The target was a molybdate ABC transporter substrate-binding protein from Paraglaciecola, or possibly one domain of it.

Target sequence: MKLQNIFVASILGIFVSFTTLAESAHLAVAANFRQCMQALVTELEKESNHRYVLSFGSSGKFYGQILHGAPFDMFFSADVVKPLAVSDAGLGVSNSRFTYAIGRLTLVSRFKKSALELEQILINGAFNKVSIANPKFAPYGMASLEVLEHLNRLDESKSKWVLGENIAQAYQFVDSGNADLGFVALSQVMLEQKYTGSYWLIPSSWYKPIQQQAIILNKAKSNSAALALINFIHSKKGNEILTNYGYLTLENNPV

The starting design was a helical minibinder of 63 residues: MKEYWELQAKISEVLNKGGSEKDYSEFDYLDNEYLKNYMDGYDEELIKKYFKKLKEFYERISQ

The site on the target spanned a strand surface (H26 and Y52 to F56), a helix and loop running from K61 to F72, and a polar patch including E165, N166, Q169 and Q172. The binder faced it with its first two helices. All structures and binding effects below were computed, and none was tested by experiment. Each candidate was compared with the parent sequence, the best design up to that point.

## Candidate 1: A9Y

A9Y was strongly favored by the calculation and was carried forward. In helix 1, alanine had only grazed target H26 and V53, whereas tyrosine packed against both, probably covering strand surface that a methyl group left open. Binder Q8 also gained a hydrogen bond to target Q65, while D28 and N32 lost their bonds to target K61.

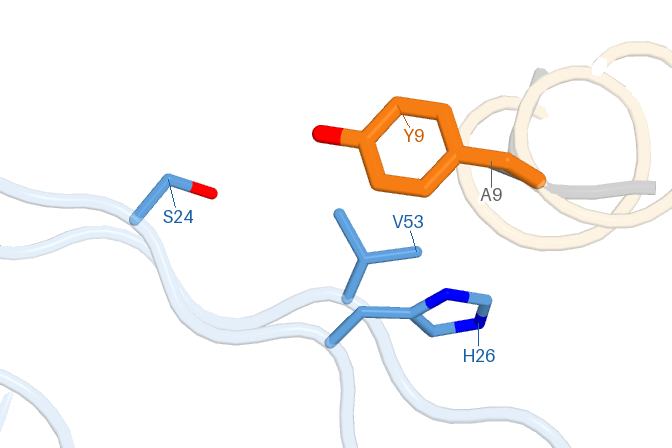
A9Y beside target S24, H26 and V53, with the old side chain gray, the new one orange and target residues blue. Dashes in these pictures mark polar contacts in a single prediction; a bond that most other predictions lack is treated as absent in the text.

## Candidate 2: S12T

S12T was predicted to weaken binding greatly and was dropped. This helix 1 serine had hydrogen-bonded to target S55; threonine instead rested against V53 and S55. Its extra methyl group may have misaligned the hydroxyl and shifted the binder, since Y24 also lost contact with target F56.

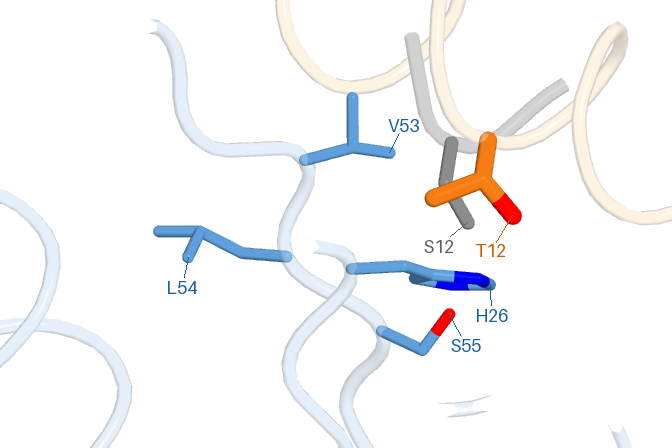
S12T with target H26, V53, L54 and S55.

## Candidate 3: E13D, N16Q, S25T

Together, E13D, N16Q and S25T were predicted to be helpful and entered the parent sequence. In helix 1, D13 added a salt bridge to target R51, and the longer Q16 hydrogen-bonded to the backbone of target Y52 as well as L54. In helix 2, T25 kept serine's hydrogen bond to target Q172 and added packing. No single mutation could be credited.

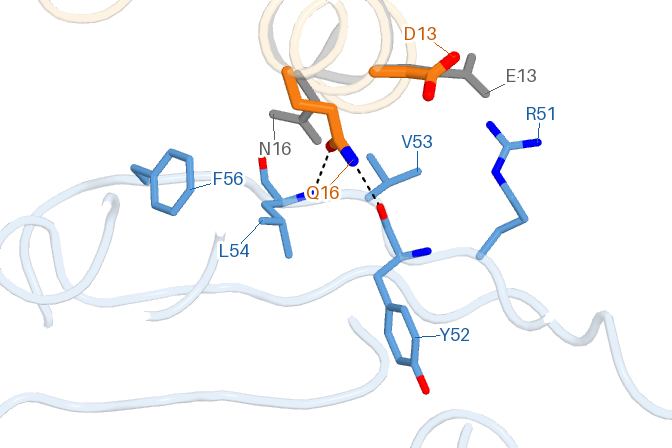
N16Q and E13D along target R51 to L54 and F56.

## Candidate 4: D28S, M39L, D40E

The combination of D28S, M39L and D40E in helix 2 was far inferior by the score and was discarded. The binder could no longer be placed reliably. Previously, D28 had hydrogen-bonded to target N166 and M39 had lain against target G64, Q65 and H68, making their replacements likelier causes than that of D40, which had no consistent contact.

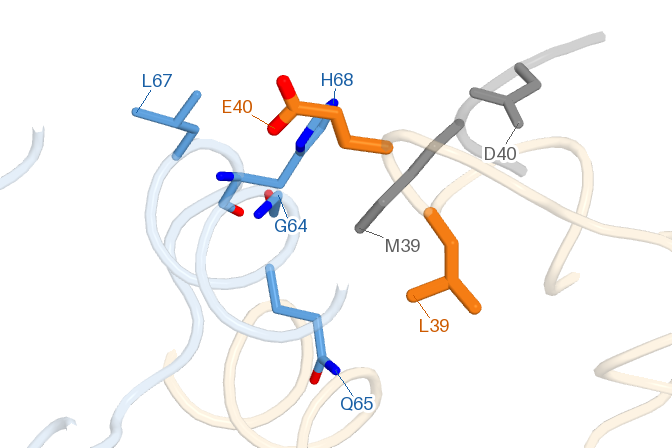
M39L and D40E laid onto the parent's pose, near target G64, Q65, L67 and H68.

## Candidate 5: Q16N, T25Q, K36T

With Q16N, T25Q and K36T, the candidate was superior by the score and became the parent sequence. Restored N16 kept only the L54 backbone bond of the two, and Q25 touched target Q172 without a hydrogen bond. In helix 2, T36 hydrogen-bonded to target K61, where lysine had found no partner; removing a like charge near K61 may also have helped. Binder D28 gained a bond to target Q169, and D31 lost its K61 salt bridge. The mutations' contributions were not separated.

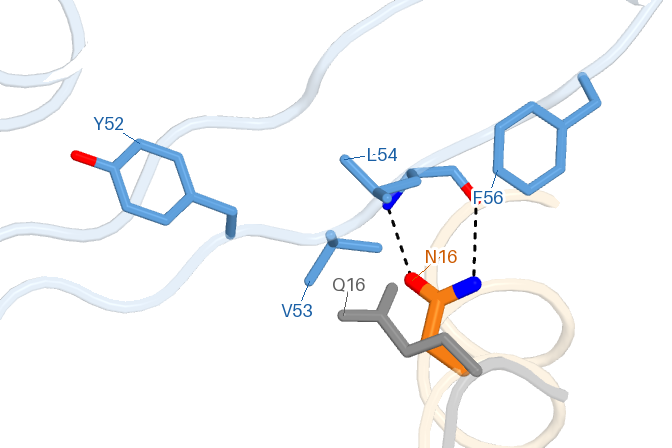
Q16N beside target Y52, V53, L54 and F56.

## Candidate 6: Y9A

The reversion Y9A was predicted to be very harmful, so tyrosine stayed. Alanine again scarcely reached target H26 and V53, and binder W5, Q8 and S12 lost packing on target H68, F72 and S55, respectively. The ring thus appeared to help seat much of helix 1.

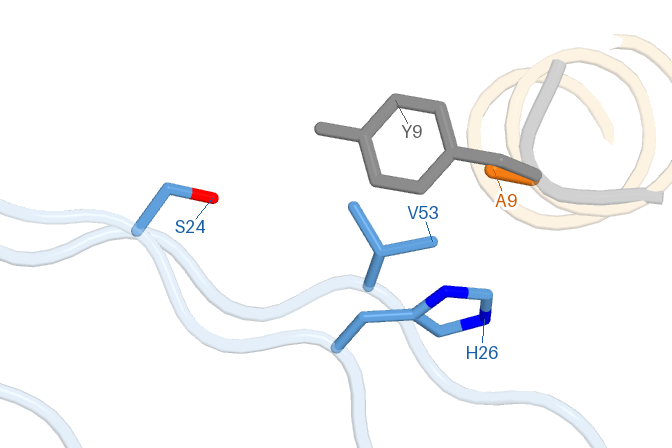
Y9A with target S24, H26 and V53.

## Candidate 7: M39A

M39A was disfavored by the calculation and was not kept. Methionine had covered target G64 and Q65, whereas alanine met target F137 instead. Binder L35 moved from target Q65 to K61, and T36 lost its hydrogen bond, suggesting that the long side chain had held this end of helix 2 in position.

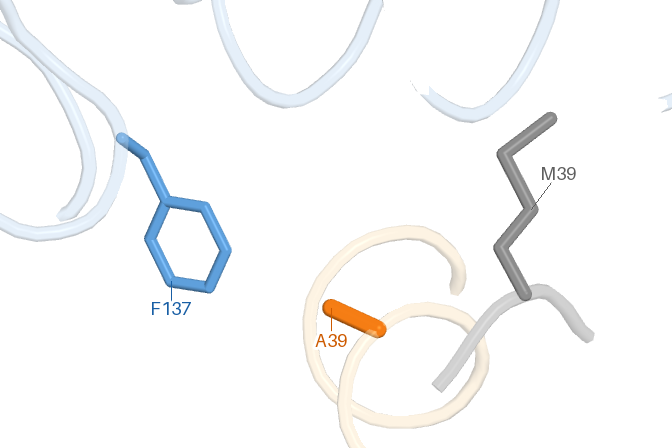
M39A near target F137, with the old binder laid onto the new pose.

## Candidate 8: K22E

K22E was predicted to be harmless but offered no gain, and the parent sequence stood. Neither side chain at this helix 2 position consistently touched the target, which probably explained the tolerance of a charge reversal.

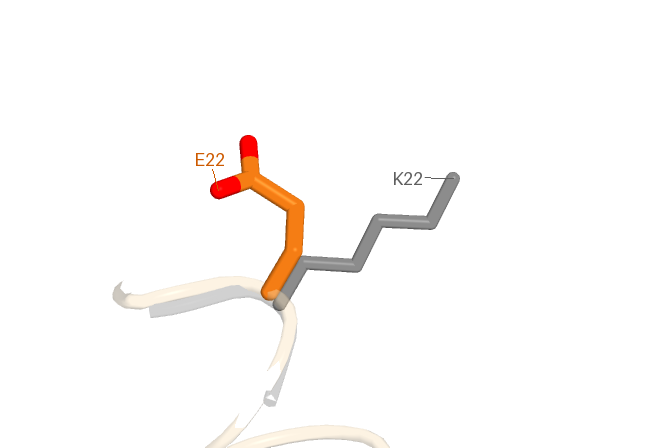
K22E, with no target residue close enough to be drawn.

## Candidate 9: D28H

D28H was predicted to weaken binding and was set aside. Aspartate had hydrogen-bonded to target N166 and Q169; histidine instead packed against target F56 and bonded to its backbone. A compact carboxylate seemed the better partner for this amide-rich patch.

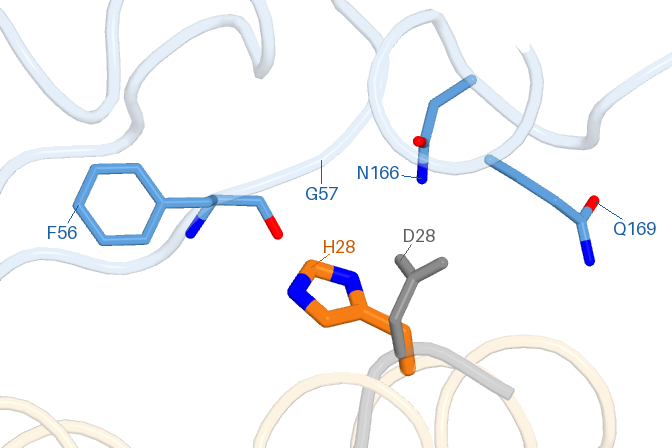
D28H among target F56, G57, N166 and Q169.

## Candidate 10: Y9V

Y9V proved markedly inferior by the score and was rejected. Valine retained contact with target H26 but not V53, and binder W5, Q8 and S12 again lost interactions. Hydrophobicity alone apparently could not replace the reach of the ring.

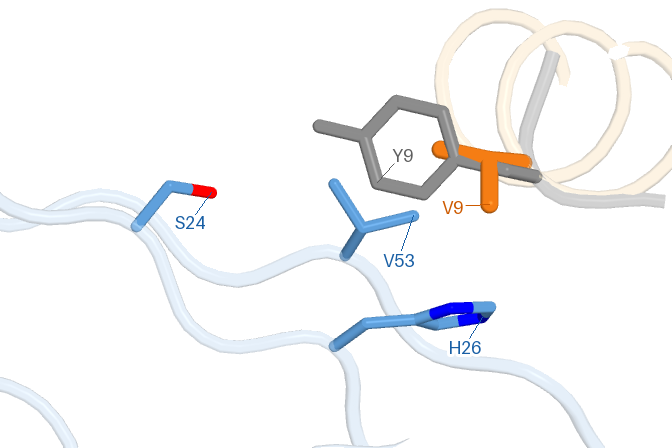
Y9V with target S24, H26 and V53.

## Candidate 11: Q8R, Y9K, D13E

Q8R, Y9K and D13E were jointly disfavored by a wide margin in the calculation, leaving the parent sequence in place. R8 kept the hydrogen bond to target Q65 but lost packing on F72, while K9 and E13 touched the same target residues as before. Contacts from binder W5, S12 and D28 were also lost. Removal of tyrosine was a plausible cause, given the alanine and valine results, but was not isolated here.

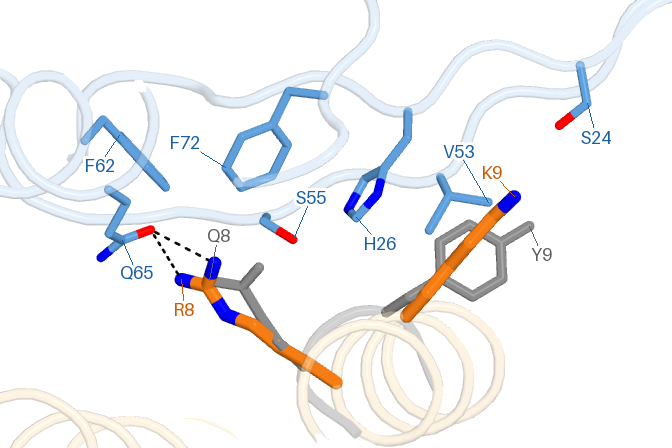
Q8R and Y9K near target H26, V53, Q65 and F72.

## Candidate 12: Q25E, N32Q, L35R

Combining Q25E, N32Q and L35R in helix 2 was predicted to be severely harmful, and none was retained. No dependable bound arrangement emerged. In the parent, Q25 had touched target Q172, N32 had engaged K61 and E165, and L35 had leaned on Q65. Arginine near target K61 might have been repelled, but there were no new contacts to confirm a cause.

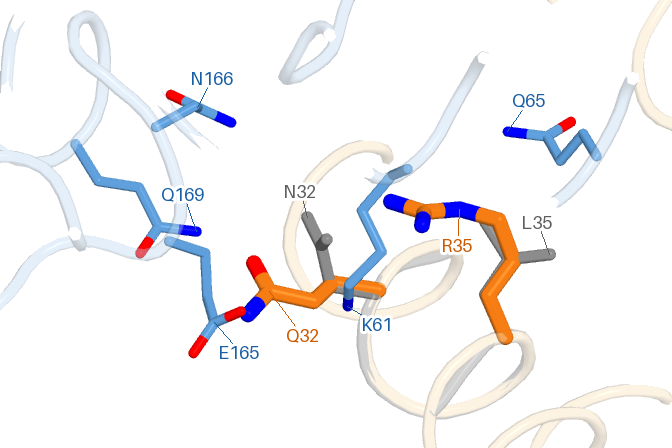
L35R and N32Q laid onto the parent's pose, near target K61, Q65, E165, N166 and Q169.

## Candidate 13: N32D, M39F, S62T

N32D, M39F and S62T left the score essentially level and were not adopted. D32 added a salt bridge to target K61 and hydrogen bonds to N166 and Q169. F39 covered target G64 and Q65, as methionine had, and also H68, while position 62 in helix 3 stayed out of contact. The contacts did not explain the lack of gain.

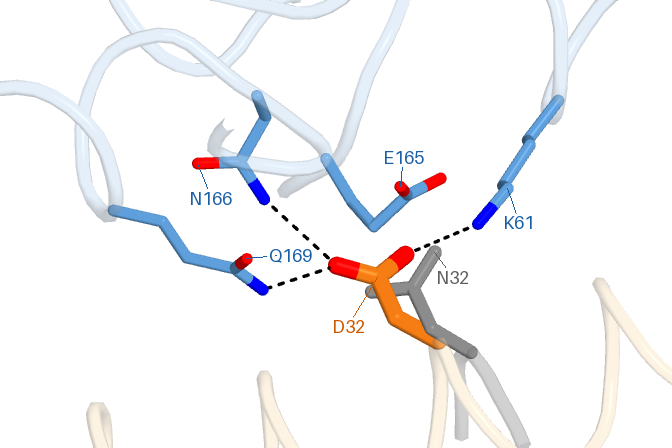
N32D among target K61, E165, N166 and Q169.

## Candidate 14: W5V

W5V was predicted to weaken binding drastically, so tryptophan remained. From helix 1, its broad ring had spanned target Q65 and H68 to P71. With valine, the binder's placement became uncertain, suggesting that the ring anchored it to this helix and loop.

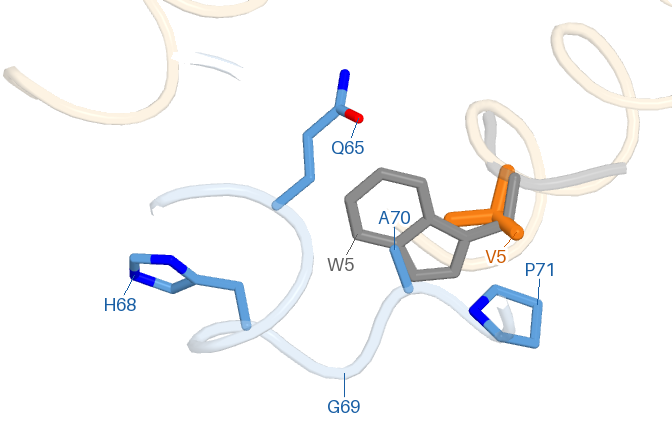
W5V with target Q65, H68, G69, A70 and P71.

## Candidate 15: Y4N

Y4N was inferior by the score and was not carried forward. This helix 1 tyrosine had only brushed target Q65, and asparagine made no lasting contact. The cost may have been indirect: despite new contacts from binder W5 and D31, Q8 lost its hold on target Q65 and F72, and T36 its bond to K61.

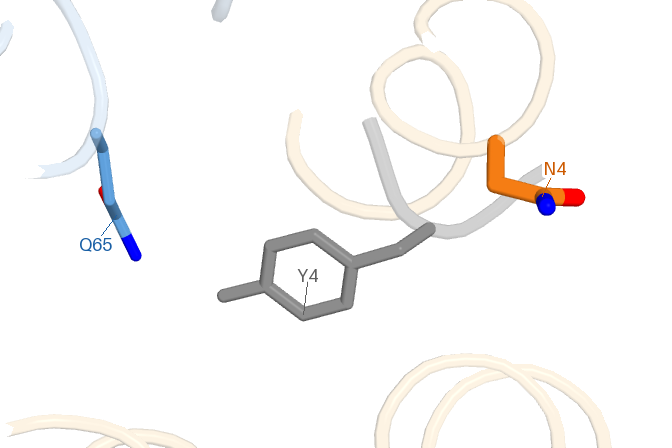
Y4N near target Q65.

## Final design

Candidate 5 was the best overall. It differed from the start by A9Y, E13D, S25Q and K36T and was far superior to it by the score, with a confidently modeled interface.

Final sequence: MKEYWELQYKISDVLNKGGSEKDYQEFDYLDNEYLTNYMDGYDEELIKKYFKKLKEFYERISQ

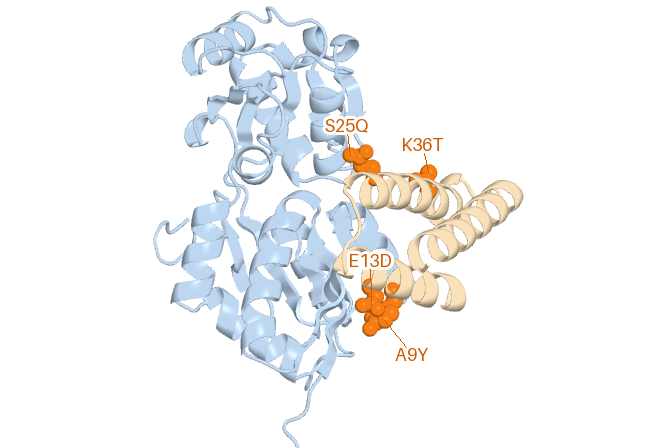
The final complex, with the target pale blue, the binder pale orange and side chains that differ from the start as orange spheres.

On binder helix 1, the predictions favored large aromatics at two places: W5 against the target's Q65 to P71 region and Y9 across target H26 and V53. They also preferred serine at 12, bonded to target S55, and tyrosine over asparagine at 4. Amides at 8 and 16 supplied hydrogen bonds to target Q65 and the strand backbone.

On helix 2, they favored aspartate at 28 for target N166 and Q169, and a bulky nonpolar side chain at 39 over target G64 and Q65. The favored design also placed polar N32 and T36 at target K61, L35 on Q65, Y24 on F56 and acidic E21 opposite R34, although none of these was varied alone.

The predictions argued against shrinking binder positions 5, 9 or 39, adding a branch at 12, or putting histidine at 28. Extra polar contacts did not by themselves guarantee a better design.